The starting design was a 123-residue nanobody modelled against a DUF4224 domain-containing protein from Paraburkholderia, with all three CDR loops resting on a largely helical surface.

Target sequence: MTYKLLSPEDLLSITGAKRYSLQAKWFEENFRIKVVCRADGSIVLTQEVFEALLAKRLGLAPKATTPSEVERPLLRSERLRRLEER

Starting nanobody: EVQLLESGGGEVQPGGSLRLSCAASGFTSIIDIMSWYRQAPGKQREWVSTILPSGNTYYAESVKGRFTISRDNAKNTLYLQMSSLRAEDTAVYYCAKRVQRPGSRSLELPTYWGQGTLVTVKP

Here is the predicted structure of the unmutated complex.
């Protein structure tokens, strides 16, 4: 069951939006990826690929191994996320 | 409301095996991430293993090859099969669930914790 596509209900639940363009923007903003879309704009994304993105983004794997990680330069997406957290 | 109830802890000899269970209840979603953590006396809580709804698994280096995480979606139950146990595995083991609340768009999901179950590898 490794190729189960996310349903329209799954995508609505995840992104909070029904419009395909808003769903695509949600993925771009949160994962910095452009999702694959059908001709009508609907998103083609498997549950397995989405979960891989989540695991990477949420740090569900072991801690970072950078030796001098007291204060590393932030990626632009990380900086934006910190501002949203305030 | 999400509730988690661990069981299966106990005393075991070095090299022995135990199977932990975590019964989960409450709401679920497409984002439903379950994990095991542990806390040894005097130490900070550490991550042990995670399983995603698709069945993909991740392990801390210290337990890789000895522990196996699994879930039974029909029973809403998470398992941790522990083998080749060592004294350093002595800890309280916690079940954790990260799940998107209905109506939420946040990727910073709240974590729900169980009460813990004690595993003691021979004094």
């Amino acid at each position: 069951m490794t190729y189960k596509l996310l349903s329209p209900e799954d995508l609505l639940s995840i992104t909070g939006a029904k419009r395909y363009s808003l769903q695509a923007k949600w993925f771009e903003e949160n994962f910095r990826i452009k999702v694959v879309c059908r001709a009508d704009g609907s998103i083609v994304l498997t549950q397995e690929v989405f979960e891989a993105l989540l695991a990477k983004r949420l740090g569900l794997a072991p801690k970072a191994t950078t030796p001098s990680e007291v204060e590393r330069p932030l990626l632009r997406s990380e900086r934006l996320r910190r501002l949203e957290e305030r | 409301e999400v509730q988690l109830l661990e069981s299966g802890g106990g005393e075991v000899q070095p090299g022995g095996s135990l199977r932990l269970s975590c019964a989960a209840s409450g709401f679920t979603s497409i984002i439903d991430i379950m994990s095991w953590y542990r806390q040894a006396p005097g130490k900070q809580r550490e991550w042990v293993s995670t399983i995603l709804p698709s069945g993909n698994t991740y392990y801390a280096e210290s337990v890789k090859g000895r522990f196996t995480i699994s879930r039974d979606n029909a029973k809403n139950t998470l398992y941790l099969q522990m083998s080749s146990l060592r004294a350093e595995d002595t800890a309280v083991y916690y079940c954790a669930k990260r799940v998107q609340r209905p109506g939420s768009r946040s990727l910073e999901l709240p974590t729900y914790w169980g009460q813990g179950t004690l595993v003691t590898v021979k004094p």

Numbering is sequential along each chain and follows no antibody scheme. In CDR1, Ile30 lay against target Asp10 and Ile14, Ile31 against target Phe50 and Leu54, and Ile33 against target Leu58. In CDR2, Leu52 leaned on target Glu51, to which Ser54 was hydrogen-bonded. In CDR3, Gln100 met target Ile14, and Leu107 nestled among target Trp26, Asn30, Phe31 and Arg57. All structures and binding effects here were computed and would need testing by experiment.

Each variant was built on and compared with the best design so far, called the template.

## Variant 1

L52Y/Y59M/Q100E was disfavored by the calculation. The ring of Tyr52 reached beyond target Glu51 to Leu54, Ala55 and Leu60, but Glu100 only grazed target Ser13 and Ile14. Position 59 in CDR2 made no steady contact either way. A charge beside nonpolar Ile14 may have cost more than the ring gained.

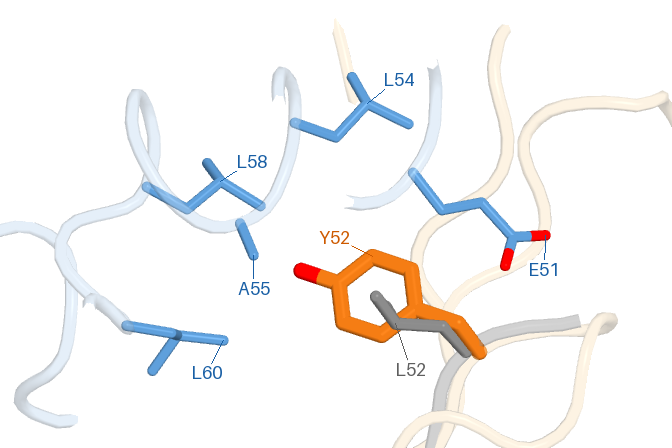
L52Y with target Glu51, Leu54, Ala55 and Leu60, the old binder laid onto the new pose (old side chain gray, new orange, target residues blue). Each close-up shows one of several predicted models, with close polar atoms joined by dashes; the text follows the consensus of the predictions, so the two can differ.

## Variant 2

P53A/R98E/E108P was predicted to be damaging. In the template, Pro53 of CDR2 had brushed target Gln47 and Glu51, while in CDR3 Arg98 had brushed target Leu58 and Glu108 had no steady partner. The variant could not be placed reliably, so contacts offered no explanation.

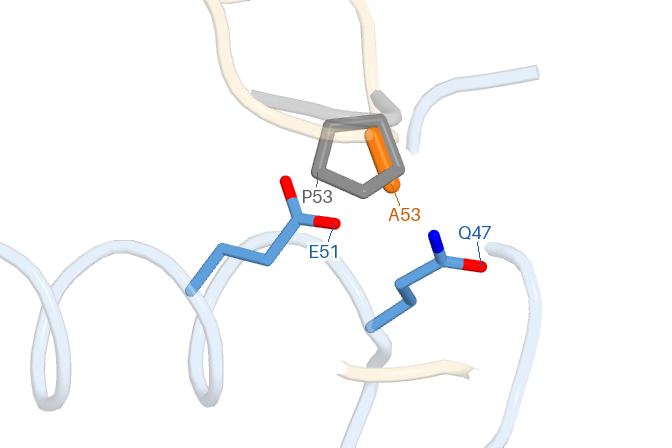
P53A, laid onto the earlier pose, beside target Gln47 and Glu51.

## Variant 3

I30V/N56S/P110I was predicted to be advantageous and became the template. The smaller Val30 still rested against target Asp10 and Ile14, and positions 56 (CDR2) and 110 (CDR3) remained without steady contacts. The binder shifted, and its Leu107 backbone gained a hydrogen bond to target Asn30. The benefit may therefore have been indirect, with no single substitution clearly responsible.

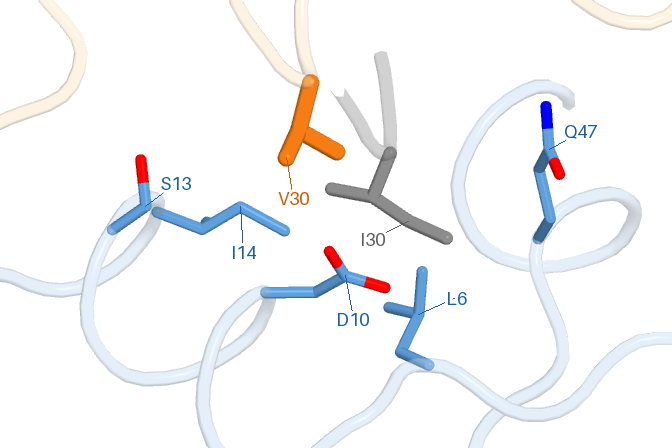
I30V among target Leu6, Asp10, Ile14 and Gln47.

## Variant 4

L52G/P53R/I110P was expected to hurt. Lacking a side chain, Gly52 scarcely reached target Glu51, and as the pose moved, Ile33 left target Leu58. Arg53 gained a backbone hydrogen bond to target Glu51, while the restored Pro110 had no steady contact. The lost nonpolar packing plausibly outweighed the new bond.

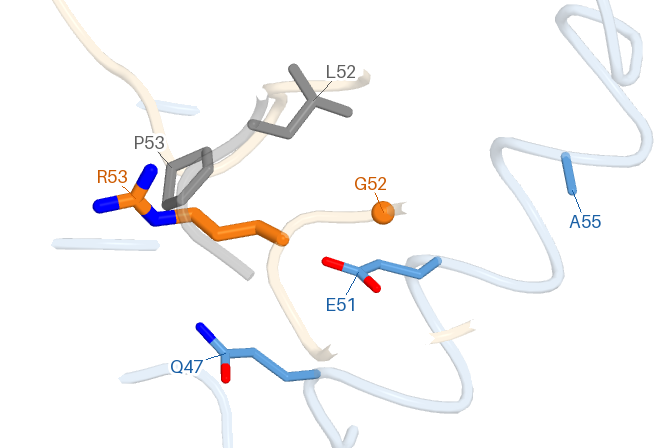
L52G/P53R near target Gln47, Glu51 and Ala55.

## Variant 5

P53V/R98T/Q100L was disfavored. Gln100 had by now been hydrogen-bonding to the backbone of target Ile14, and leucine, having no side-chain amide, kept only the packing. Thr98 lost a faint contact with target Leu58, and Ile33 withdrew from target Leu54 and Leu58. A new bond from the Val53 backbone to target Glu51 apparently did not compensate.

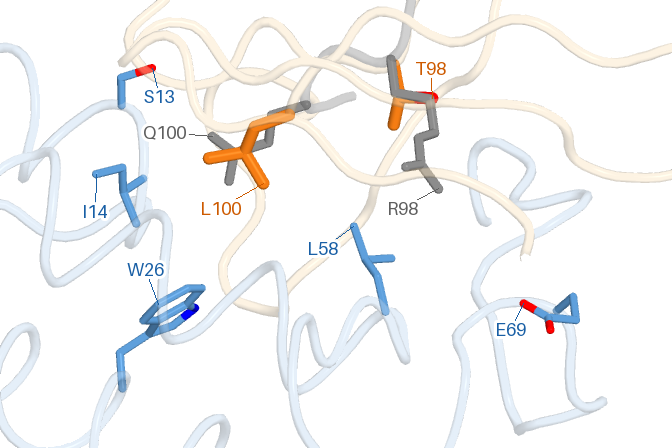
R98T/Q100L with target Ser13, Ile14, Trp26 and Leu58.

## Variant 6

L52F/P53V was favored by the calculation, and both substitutions were carried forward. Where leucine had met only target Glu51, Phe52 also covered Leu54, Ala55 and Leu60. Val53 stayed as marginal as proline, and Ile33 slipped away from target Leu54 and Leu58. A broad ring on this mostly nonpolar patch was the likeliest benefit, though it was not tested alone. Tyrosine had reached the same patch in variant 1, where its hydroxyl or the accompanying substitutions may have erased the gain.

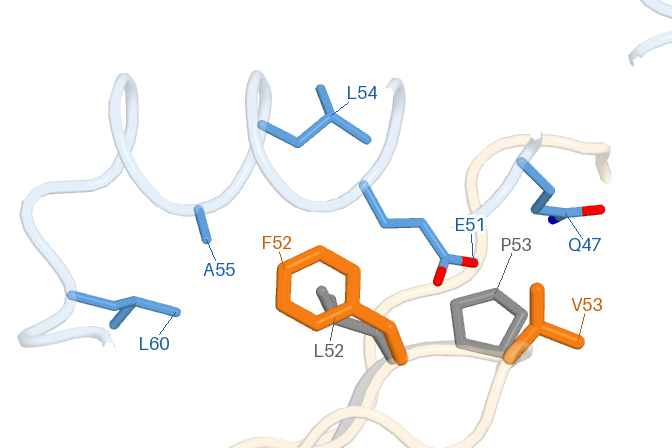
L52F/P53V against target Gln47, Glu51, Leu54, Ala55 and Leu60.

## Variant 7

I33Y/T50Y was predicted to be severely damaging. Tyr33 pressed against target Leu58, which isoleucine had only skimmed. In CDR2, Tyr50 kept threonine's contact with target Leu60 and added Leu58. These added contacts did not explain the loss, although two bulky rings converging on one leucine may have forced a poorer pose.

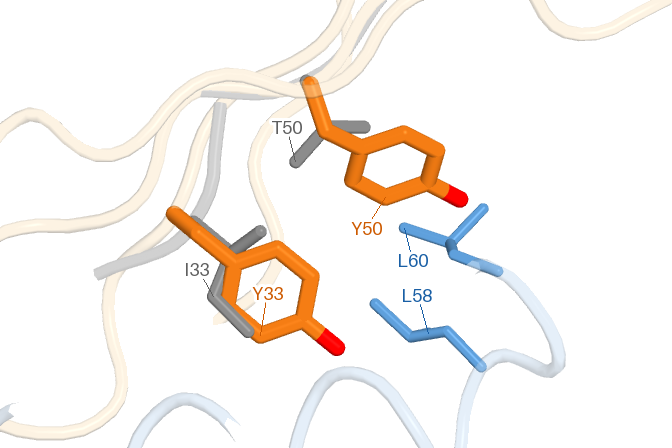
I33Y/T50Y beside target Leu58 and Leu60, with the old binder laid onto the new pose.

## Variant 8

Y58F/Q100N was expected to hurt binding. In CDR2, Phe58 retained tyrosine's contacts with target Ala55 and Leu60. Asn100 lost the hydrogen bond to the backbone of target Ile14 and hardly touched that residue. Its amide, one methylene shorter in reach, probably fell short, though a cost from removing the Tyr58 hydroxyl could not be excluded.

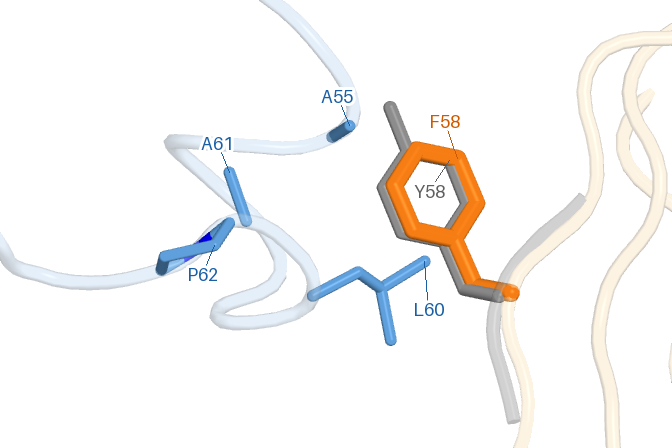
Y58F with target Ala55, Leu60, Ala61 and Pro62.

## Variant 9

For Y58V/R105S/L107F, the prediction was unfavorable. Val58 gave up target Ala55 and most of the contact with Leu60. In CDR3, Ser105 preserved arginine's backbone hydrogen bond to target Trp26, and Phe107 kept leucine's partners while adding target Arg57. Phe52 lost target Leu54, although other binder residues gained contacts there and at Leu58. Thinner aromatic packing in CDR2 was a plausible cause.

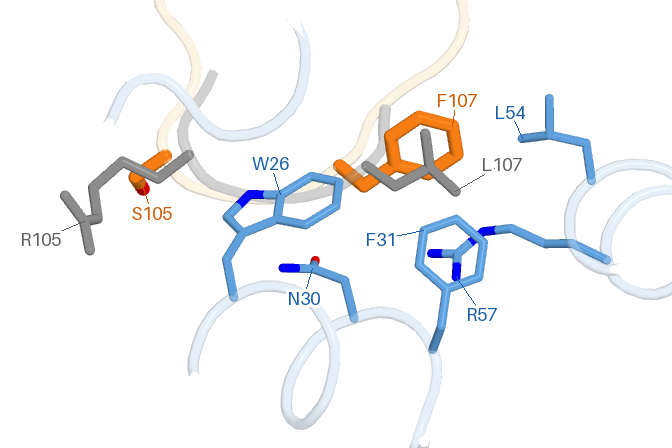
R105S/L107F near target Trp26, Asn30, Phe31 and Arg57, with the old binder laid onto the new pose.

## Variant 10

Y58A/Q100L/L107Y was strongly disfavored. Ala58 lost target Ala55 and barely reached Leu60, Leu100 could not bond to the backbone of target Ile14, and Tyr107 exchanged target Leu54 for Arg57. Phe52 also came away from target Leu54. Weakening CDR2 and CDR3 together probably overwhelmed the new contacts made by binder Ile33, Trp47 and Arg98.

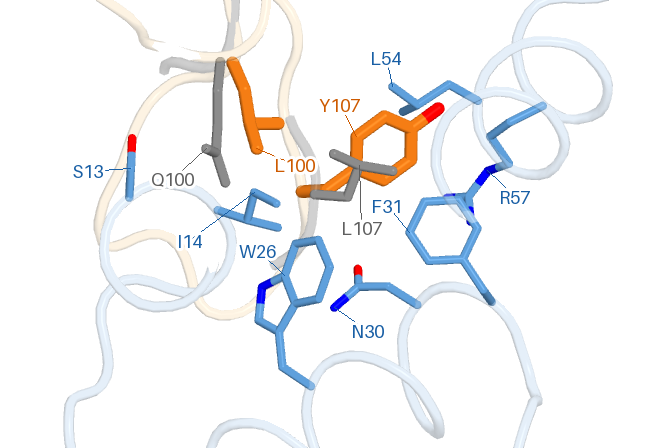
Q100L/L107Y with target Ile14, Trp26, Asn30 and Phe31, the old binder laid onto the new pose.

## Variant 11

I33V/L109R was expected to hurt badly. Both positions touched the target only lightly before and after, but Arg109 in CDR3 brought a charge near target Leu54 and Leu58. In the shifted pose, Ile31 lost its packing with target Leu54, as did Gln100 with target Ile14. The damage may thus have arisen away from the substituted sites.

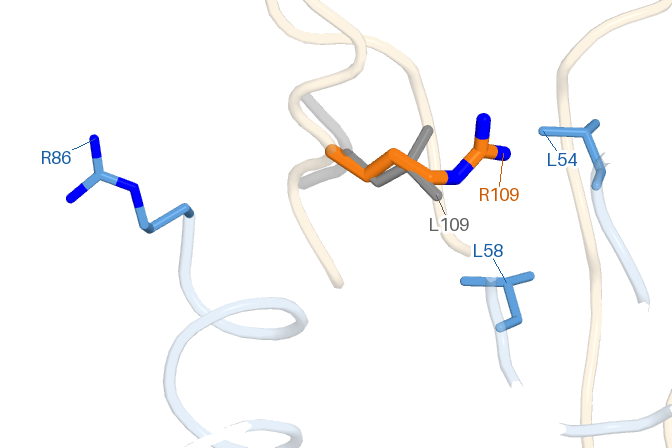
L109R near target Leu54, Leu58 and Arg86, with the old binder laid onto the new pose.

## Variant 12

V53R/Q100L/L107K was predicted to be damaging. Lys107 lay along target Thr15 and Trp26, having abandoned Asn30, Phe31 and Leu54, presumably because a charged tip suited that partly aromatic site poorly. The hydrogen bonds from position 100 to target Ile14 and from Arg105 to target Trp26 also disappeared, while Arg53 gained a backbone bond to target Glu51.

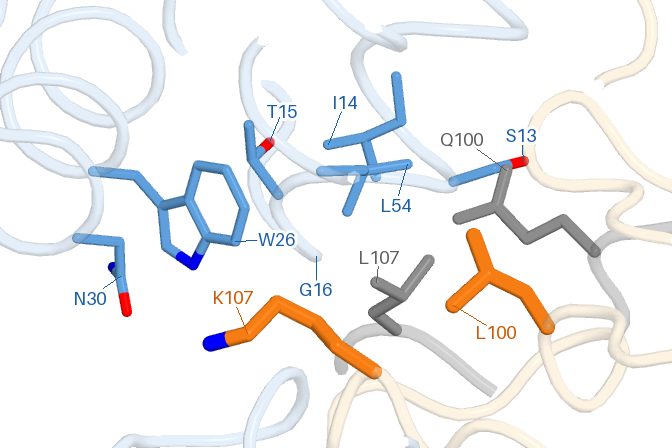
Q100L/L107K among target Ile14, Thr15, Trp26 and Asn30.

## Variant 13

S29G/V53A/R98T was expected to help and supplied the next template. Ala53 formed a backbone hydrogen bond to target Glu51, which valine had merely grazed, while Leu107 lost target Leu54. Positions 29 (CDR1) and 98 had no steady contacts before or after. The bond may have contributed, but it had also appeared in disfavored variants, so it was not sufficient by itself.

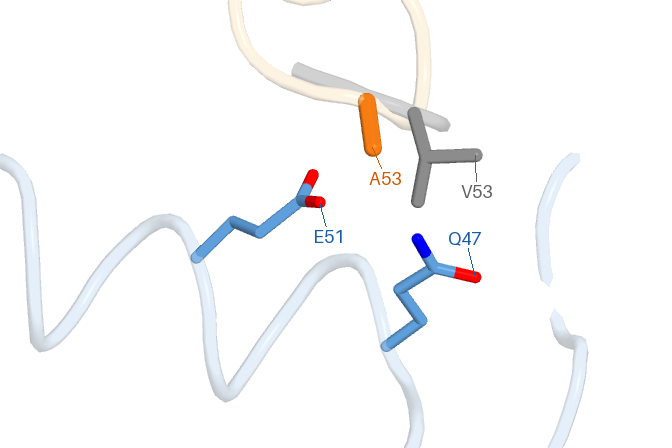
V53A beside target Gln47 and Glu51.

## Variant 14

V30I/F52L/S106G was disfavored by the calculation. Leu52 retained target Glu51 but surrendered Leu54, Ala55 and Leu60. Ile30 added target Phe50, and Gly106 in CDR3 skimmed target Trp26 and Asn30 as serine had. This mirrored variant 6 and strengthened the inference that the ring at position 52 mattered.

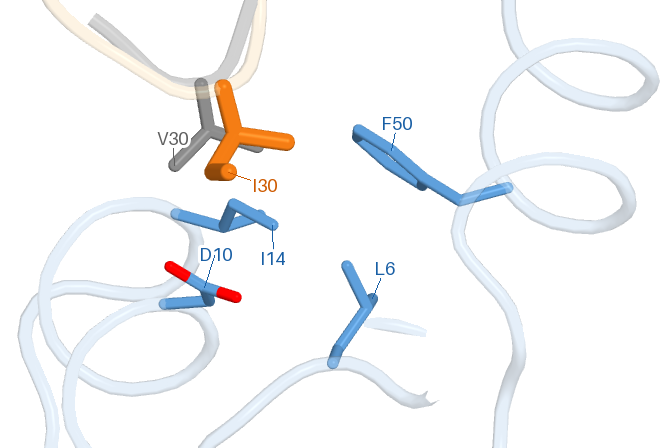
V30I with target Leu6, Asp10, Ile14 and Phe50, the old binder laid onto the new pose.

## Variant 15

I31V/A53R/S56N was predicted to be tolerated, and the template stayed as it was. Val31 still met target Phe50 and Leu54, Arg53 kept the backbone bond to target Glu51, and Asn56 remained peripheral, near target Glu48. The main interactions survived, which probably explained the even result.

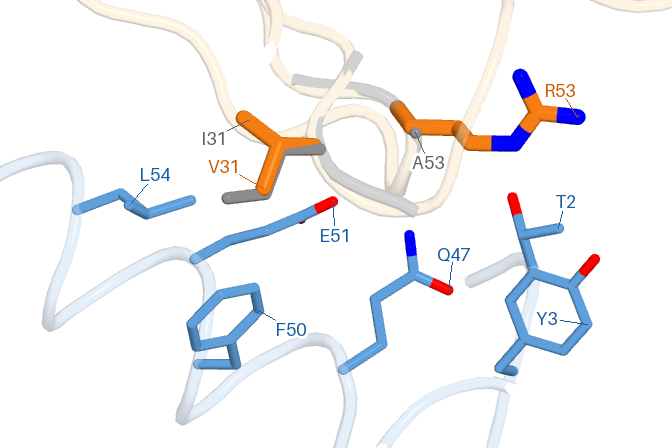
I31V/A53R near target Gln47, Phe50, Glu51 and Leu54.

## Variant 16

With Y58W/Q100Y/L107H, binding was expected to suffer greatly. In the template, Tyr58 had covered target Ala55, Leu60 and Ala61, Gln100 had bonded to target Ile14, and Leu107 had occupied the site around target Trp26. No dependable pose emerged, so crowding by the new rings remained only a possibility.

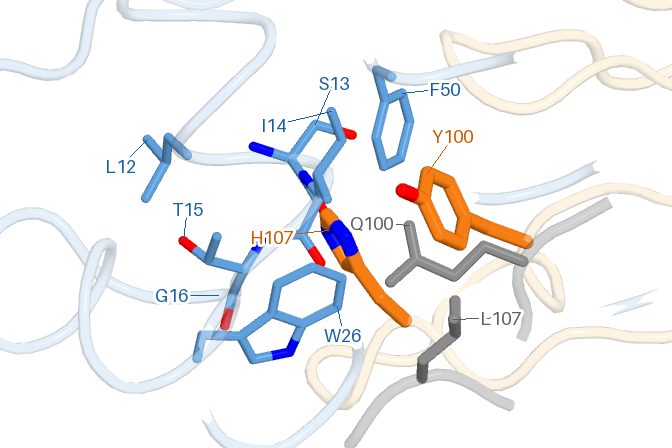
Q100Y/L107H, laid onto the earlier pose, with target Ile14, Thr15, Trp26 and Phe50.

## Variant 17

V30K/F52R/Y58L was heavily disfavored. Lys30 traded valine's packing for a salt bridge with target Asp10. Arg52 lay against target Glu51 and Ala52, leaving the patch of Leu54, Ala55 and Leu60, and Leu58 of the binder only brushed target Ala55 and Ala61. Ala53 also lost its backbone bond. A surface ion pair, which competes with water, was probably a poor exchange for so much nonpolar contact.

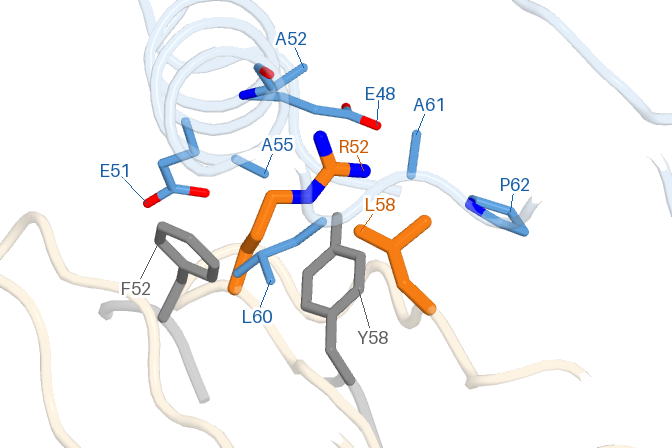
F52R/Y58L among target Glu51, Ala52, Ala55, Leu60 and Ala61.

## Variant 18

T50S/A53Y/R105K came out about neutral in the calculation and was not carried forward. Tyr53 and Lys105 kept the backbone bonds to target Glu51 and Trp26, respectively. Ser50 loosened its contact with target Leu60, and Leu107 lost its bond to target Asn30. New contacts from Val30 to target Gln47 and Phe50, and from Tyr58 to target Pro62, may have balanced these losses.

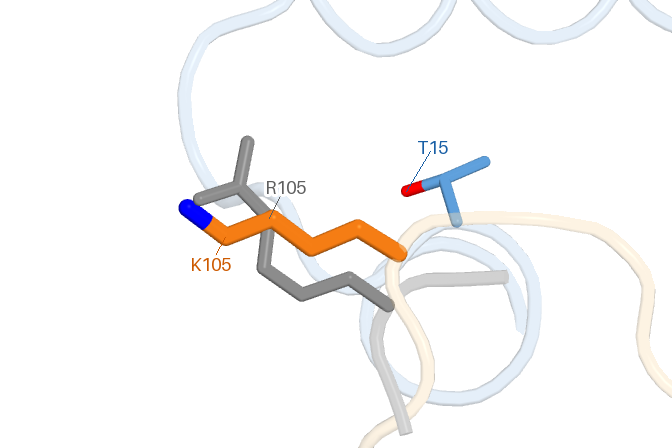
R105K near target Thr15.

## The final design

The best design was variant 13, which carried S29G/I30V/L52F/P53A/N56S/R98T/P110I. The calculation favored it far above the start, and its interface was predicted with moderate confidence.

Final nanobody: EVQLLESGGGEVQPGGSLRLSCAASGFTGVIDIMSWYRQAPGKQREWVSTIFASGSTYYAESVKGRFTISRDNAKNTLYLQMSSLRAEDTAVYYCAKTVQRPGSRSLELITYWGQGTLVTVKP

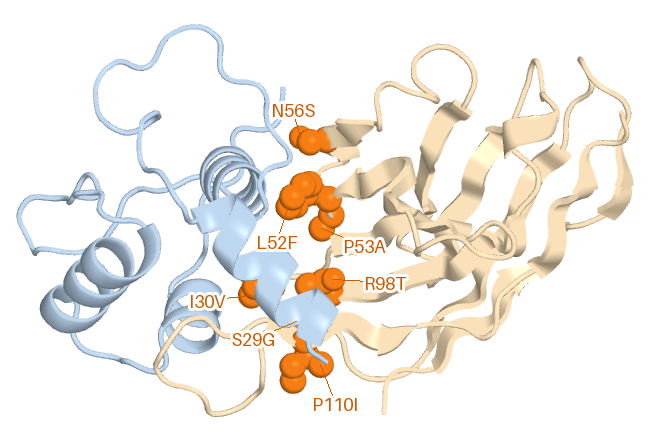
The whole final complex, with the target pale blue, the binder pale orange and the side chains that differ from the start as orange spheres.

Because substitutions always came in groups, the preferences of single positions were inferred. The predictions favored aromatic cover for the target's nonpolar patch around Leu54, Ala55 and Leu60, supplied by binder Phe52 and Tyr58, with Thr50 and framework Trp47 alongside. In CDR1 they favored aliphatic side chains at positions 30 and 31, facing target Ile14, Phe50 and Leu54. In CDR3 they favored Gln100, whose amide reached the backbone of target Ile14, and Leu107, which fitted beside target Trp26 and Phe31. Every variant that replaced Tyr58, Gln100 or Leu107 fared worse.

Binder Ser54, never varied, hydrogen-bonded to target Glu51. Positions 53 and 105 bonded through their backbones and allowed more freedom: alanine, arginine or tyrosine at 53, and arginine or lysine at 105. The predictions argued against charges at binder positions 52, 100, 107 and 109, against smaller side chains at 52 and 58, and against paired bulky rings at 33 and 50. Additional contacts were generally not expected to help when they came at the expense of the aromatic packing or the Gln100 hydrogen bond.